The target is a DUF7831 domain-containing protein. Its site consists mostly of loops, with a short stretch of helix, and a 93-residue minibinder meets it with a helix and strands of its own. Every structure and binding outcome here is computed, not measured in an experiment.

Target sequence: MGFKIRYVKTYTADECRKAPNDIFVFGDNTVGKGKAPGAGQAVIRDEPNAFGVPTKVAPSNAASSFFSDKEEEIELVKSRLRELFKLGRQGKTLVFPEEGIGTGRAKMAEKSPKAFALMMDILENHFGVEFKKKPKRSTSSPSDSMEP

Starting binder, the first working design: MSLQEIILKILLKALDLAEKHGLDAEINELDELVDGKIKIEIMAAYGKDEVKSPFYIPEDASEEEKDKIYEEGIKEARRIIKELKKKLKEKEQ

A model of the two together, with the target as the first chain:
Amino acid sequence: MGFKIRYVKTYTADECRKAPNDIFVFGDNTVGKGKAPGAGQAVIRDEPNAFGVPTKVAPSNAASSFFSDKEEEIELVKSRLRELFKLGRQGKTLVFPEEGIGTGRAKMAEKSPKAFALMMDILENHFGVEFKKKPKRSTSSPSDSMEP
Amino acid sequence: MSLQEIILKILLKALDLAEKHGLDAEINELDELVDGKIKIEIMAAYGKDEVKSPFYIPEDASEEEKDKIYEEGIKEARRIIKELKKKLKEKEQ
């Protein structure tokens, strides 16, 4: 399964506006607020073609603001990626940060490793996203659907 | 209500207050205790400009103390938002 995928090093509102028919995927908090220094990808949140995938609760490093592999958090990621999959099936180009999502202040690999592994599995094996060149590990086989 | 839930509630209110003034807010927690208390930094921000304030929370706060902690956290958020607005206004001169 192949979608139209491209990567951008640095997200800006101008970059989104130059490609209004592309969907710019970014990691966001479930509150959907905060553009303080270090917000990174969320600078595009208010752009009409920005697509947030939940990677943390709120714009904070406090423990309660990280995901922690709660069932509801995992379902939020799945549900949002299911919606993104529909956009890709419509032929829309999906744009990702070169650094990936969930990798910055969200610290998903540390704070919510199950949610992160699931998100990465879906992006890599169902969308065909390739964030960095790495030695491949055994994973589930790719499929035409995102369904776990 | 846990202290972590109270910290989140302070953050949510701070974000709402800051938004009404066209500003951002954030709360960050230190990894380690300071004199047996949780230390957070409550921050208001606009672009590169920021005002931060330390805020200390006893780990063993009673339910009555938790209500007081919430109210004091909100008071501090209002104070730094006002301080940031003053700072931004002075830069415009």

What do the binder mutations Gln4→Leu and Leu30→Glu do together? Gln4, in the first helix, hydrogen-bonds to the backbone of target Ala63 and Ser64, while loop residue Leu30 has no consistent target contact. Predicted affinity falls, and the mutant cannot be placed reliably. Leucine's side chain cannot form those bonds, a plausible cause, though Glu30 may contribute.

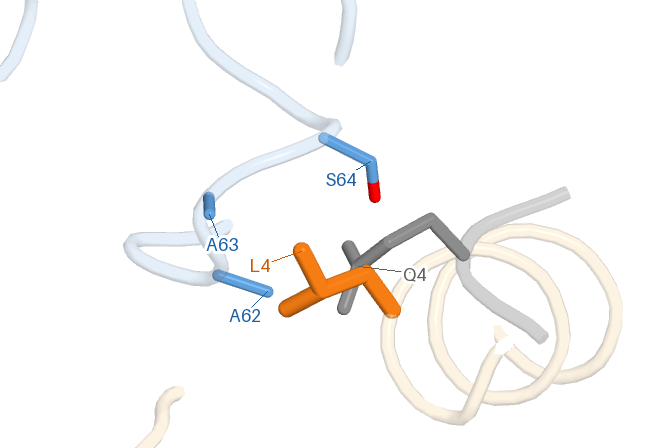
Gln4→Leu near target Ala62, Ala63 and Ser64, with the old side chain gray, the new one orange and target residues blue. These views use one predicted model apiece and draw its polar contacts as dashes; the discussion ignores those that don't recur across predictions.

How does the binder respond to Leu11→Ile with Glu26→Asp? Helix residue Leu11 rests against target Pro59, and Glu26, on the first strand, forms a salt bridge with target Arg105. The pair is predicted to destabilize the complex. Both mutations are conservative, and without a dependable model neither can be singled out.

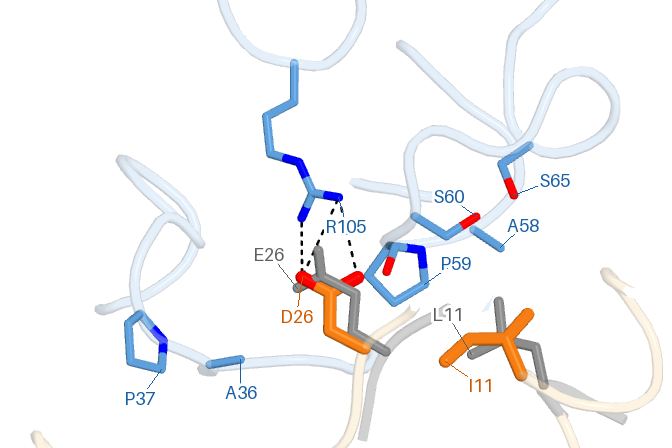
Glu26→Asp and Leu11→Ile, with target residues including Pro59, Ser60 and Arg105.

What about Leu15→Val with Asn28→Asp? Leu15 lies against target Lys33 and Pro59, and strand residue Asn28 hydrogen-bonds to the backbone of target Asn61. This mutant is expected to reduce affinity, and its position is uncertain. Aspartate lacks asparagine's hydrogen-bond donor and valine is a poor helix former, so either could be responsible.

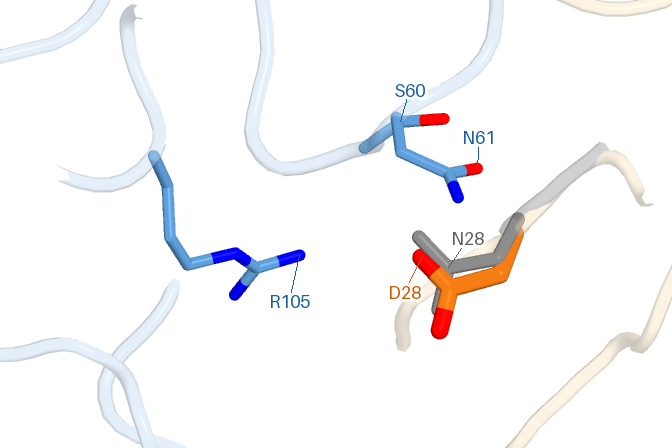
Asn28→Asp beside target Ser60, Asn61 and Arg105.

What happens when Glu26→Leu replaces the partner of target Arg105? The mutation is predicted to be deleterious, and no trustworthy arrangement emerges. Leucine cannot make a salt bridge, which suggests that the negative charge matters here.

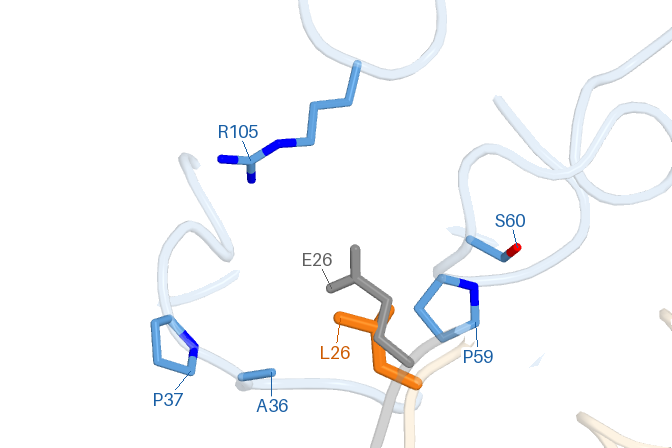
Glu26→Leu with target Pro59, Ser60 and Arg105.

How does Leu8→Met fare, at a helix position touching target Val57? Predicted affinity rises, and this mutant becomes the working design. Met8 contacts target Ala58, Ser64 and Ser65 instead, although the backbone of binder Gln4 loses its bond to Ser64. The longer, flexible side chain probably settles more easily among these small residues.

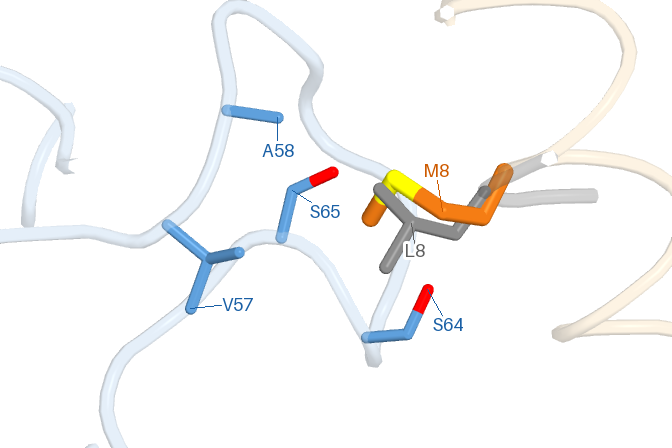
Leu8→Met among target Val57, Ala58, Ser64 and Ser65.

What is the effect of Ile7→Phe, where the isoleucine only grazes target Ala62? It is predicted to be neutral and is not kept. Phe7 finds no lasting contact, so the ring seems to add little, although binder Gln4 recovers its backbone bond to target Ser64.

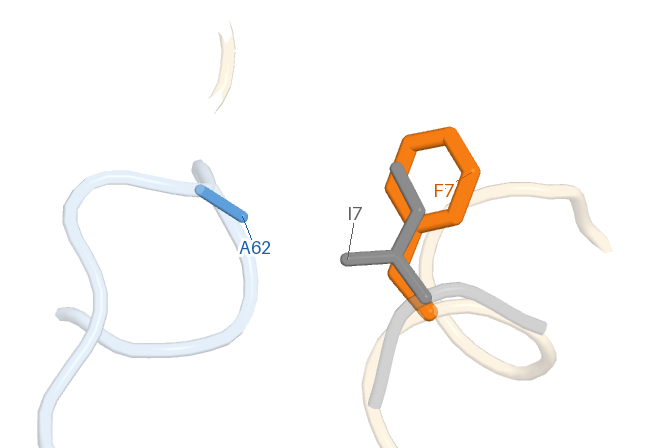
Ile7→Phe near target Ala62.

What does Gln4→Tyr do in place of the glutamine bonded to target Ala63 and Ser64? Predicted affinity decreases, with no reliable model of the complex. Tyrosine is polar at its tip, but its rigid ring probably cannot reproduce the amide's bonds to the backbone.

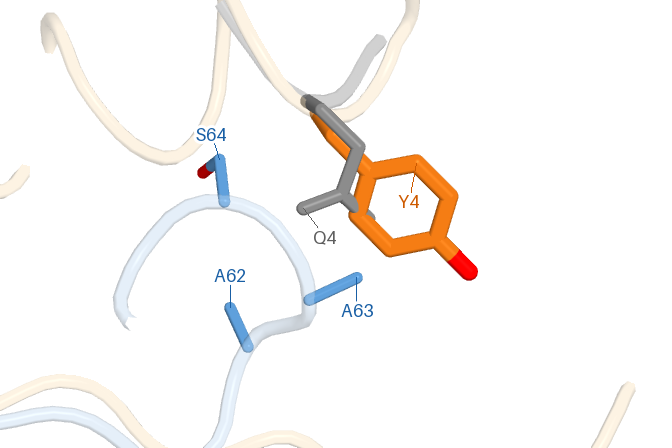
Gln4→Tyr facing target Ala62, Ala63 and Ser64.

And Gln4→Trp with Leu12→Trp? The same glutamine is replaced, along with a helix leucine that touches target Val31. The pair is predicted to destabilize the complex severely, and the binder's placement is unresolved. Lost hydrogen bonds and excess bulk are both plausible causes.

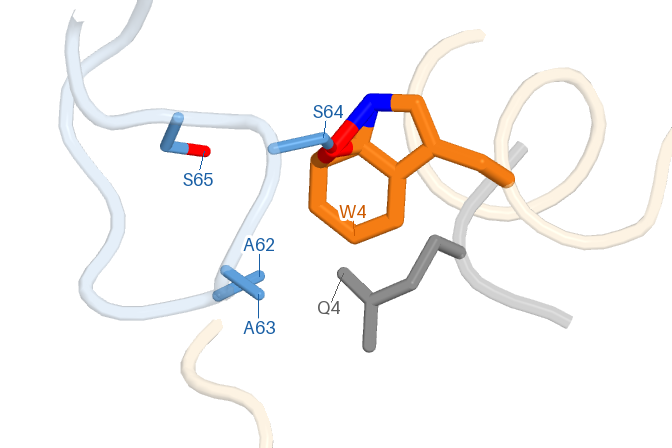
Gln4→Trp beside target Ala62, Ala63, Ser64 and Ser65.

What follows from Asp24→Asn with Ala45→Ile? Asp24, on the first strand, touches target Gly34 and Lys35 and hydrogen-bonds to the Lys35 backbone. Ala45, on the third strand, touches target Ala36. The mutant is expected to enhance affinity greatly and becomes the working design. Asn24 bonds to the backbone of target Lys35, Ala36 and Pro37, while Ile45 has no persistent contact. Binder Ile27 gains a backbone bond with target Asn61, and binder Glu29 bonds to target Ala63, though binder Gln4 loses its bond there. Asparagine's ability to donate hydrogen bonds may suit the loop, but this pair alone cannot assign the credit.

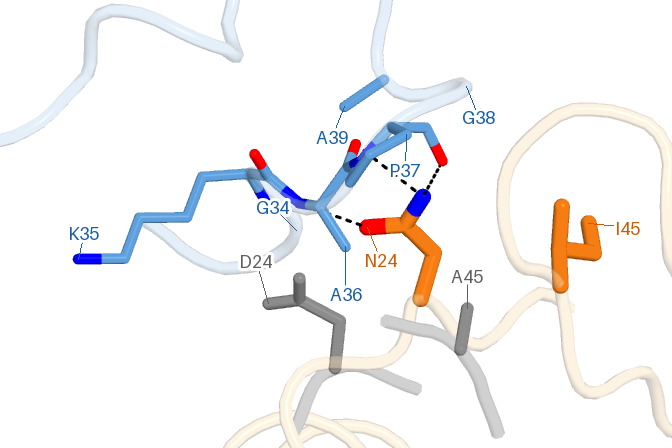
Asp24→Asn and Ala45→Ile along the target loop from Gly34 to Ala39.

How do Leu23→Pro and Asn28→Gln perform? Loop residue Leu23 brushes target Ala36, and Asn28 now hydrogen-bonds to target Asn61. Predicted affinity falls steeply, and no convincing complex is modelled. Proline might distort the approach to the strand, or the longer glutamine might misplace its amide.

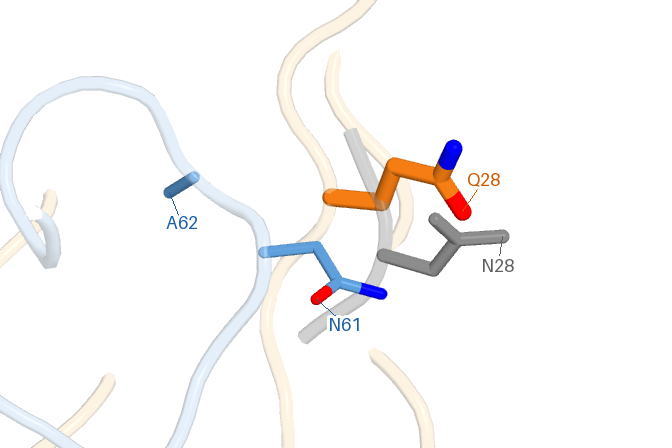
Asn28→Gln near target Asn61 and Ala62.

What comes of Gly22→Met with Asn24→Phe? Gly22 makes marginal contact with target Ala36, and Asn24 bonds to the backbone of the same loop. The combination is predicted to be strongly deleterious. Met22 remains peripheral, while Phe24 lies against target Gly34, Gly38, Ala39 and Pro59 without hydrogen bonding. Nonpolar contact seems a poor substitute for those bonds, though losing the flexible glycine may also matter.

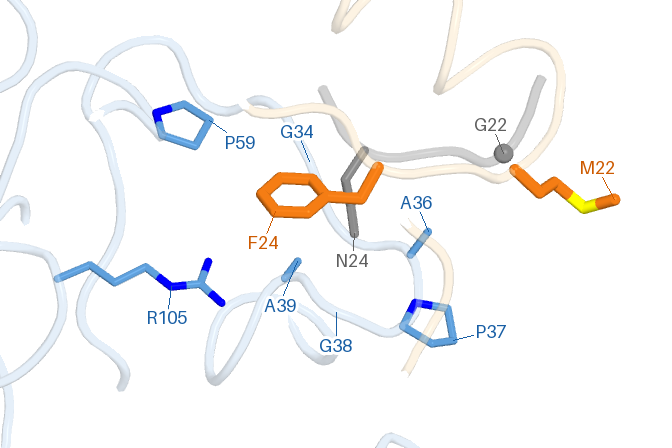
Asn24→Phe and Gly22→Met, with target residues including Gly34, Ala36, Gly38, Ala39 and Pro59.

What does Ile7→Trp make of isoleucine's faint contact with target Ala62? The mutation is expected to reduce affinity. Trp7 holds no stable contact, while binder Met8 leaves target Ser64 and binder Ile27 loses its backbone bond with target Asn61. Since phenylalanine was tolerated in an earlier design, the larger ring may be shifting its neighbours.

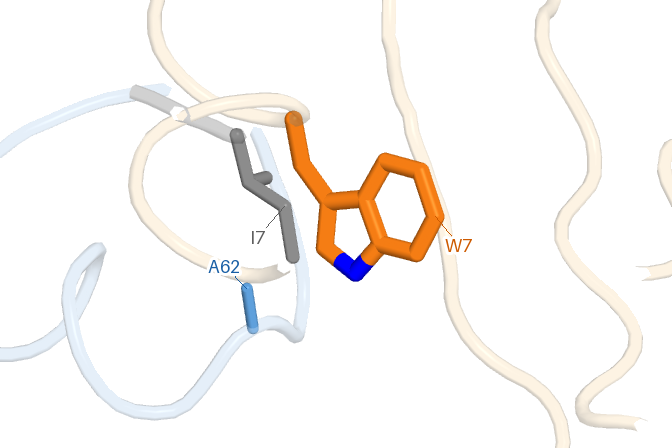
Ile7→Trp near target Ala62.

What if Asn24→Asp replaces the amide bonded to target Lys35, Ala36 and Pro37, with Ile45 left in place? Predicted affinity decreases sharply. Asp24 still bonds to the backbone of Lys35 and Ala36 but not Pro37, and binder Asp16 loses a salt bridge with target Lys33. This single mutation isolates the value of Asn24. Proline has no backbone NH, so bonding to it takes a donor, which asparagine probably supplies and aspartate cannot.

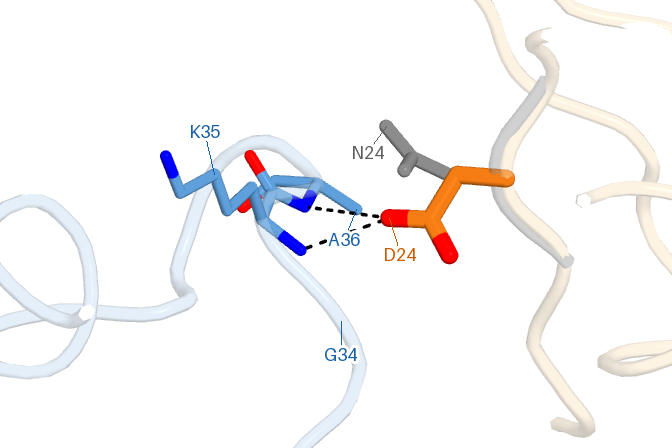
Asn24→Asp by target Gly34, Lys35 and Ala36, with the old binder laid onto the new pose.

What results from Leu15→Asn with Glu26→Asp? Leu15 touches target Lys33 and Pro59, and Glu26 pairs with target Arg105. The mutant is predicted to stabilize the complex and becomes the working design. Asn15 retains only the Lys33 contact, Asp26 keeps the salt bridge, and binder Leu11 now meets target Pro59 and Ser60. Shorter or smaller side chains may let the helix settle closer. Neither mutation is isolated, and Asp26 appeared earlier in a mutant predicted to bind more weakly, so context seems to matter.

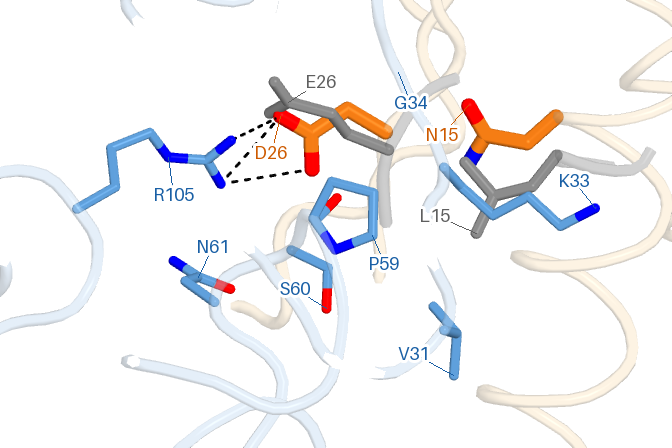
Leu15→Asn and Glu26→Asp, with target residues including Lys33, Pro59, Ser60 and Arg105.

How do Met8→Leu and Asp26→Glu behave here? Met8 lies against target Ala58 and Ser64, and Asp26 pairs with target Arg105. Predicted affinity falls a long way. Leu8 scarcely reaches Ala58, and binder Leu11 loses target Ser60, while Glu26 keeps the salt bridge and touches target Pro59. Weaker packing at position 8 fits the earlier predicted gain from methionine, but Glu26 may share the responsibility.

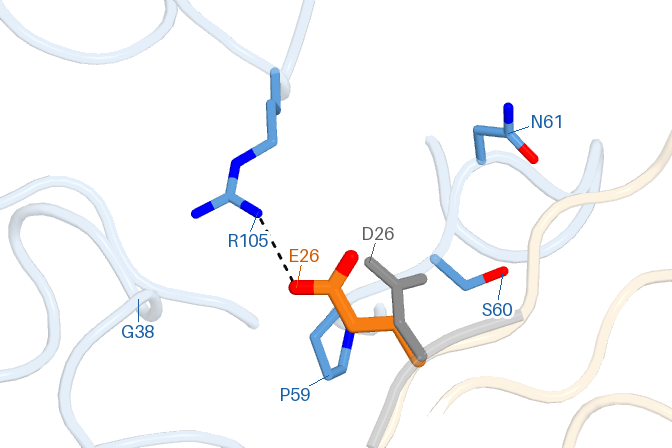
Asp26→Glu with target Pro59, Ser60, Asn61 and Arg105.

The best design overall carries Leu8→Met, Leu15→Asn, Asp24→Asn, Glu26→Asp and Ala45→Ile. Its interface is modelled with confidence, and its predicted affinity is far above that of the start.

Final sequence: MSLQEIIMKILLKANDLAEKHGLNADINELDELVDGKIKIEIMAIYGKDEVKSPFYIPEDASEEEKDKIYEEGIKEARRIIKELKKKLKEKEQ

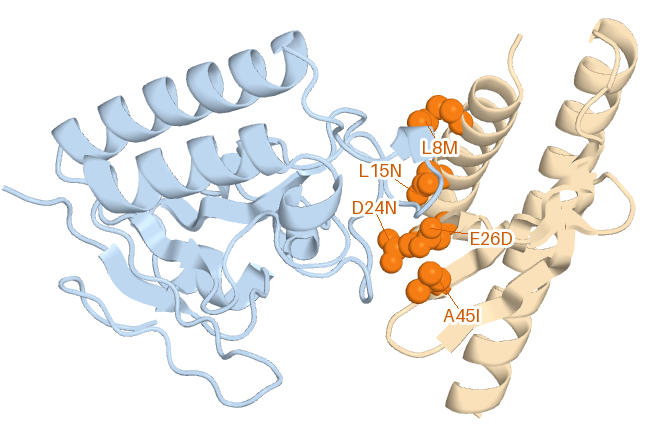
The final complex, with the target pale blue, the binder pale orange and side chains that differ from the start as orange spheres.

For this target, the predictions favor amides that hydrogen-bond to exposed backbone: binder Asn24 at target Lys35 to Pro37, and binder Gln4 at target Ser64. The binder strand from Ile27 to Glu29 adds bonds to target Asn61 and Ala63, with asparagine retained at position 28.

Along the binder helix, they favor flexible Met8 against target Ala58 and Ser64, with Leu11 on target Pro59 and Ser60, and Leu12 on target Val31 and Lys33. Acidic binder residues meet the target's positive charges: Asp26 pairs with Arg105, Asp16 with Lys33 and Glu19 with Lys35, though the last two were never varied. Asn15 and Asp26 are favored as a pair, and Ile45 has no demonstrated role of its own.

The predictions argue against aspartate at binder position 24, tyrosine at 4, tryptophan at 7 and leucine at 26. Other bulky or nonpolar replacements at 4 and 24 also look unfavorable, although they were tried only alongside a second mutation.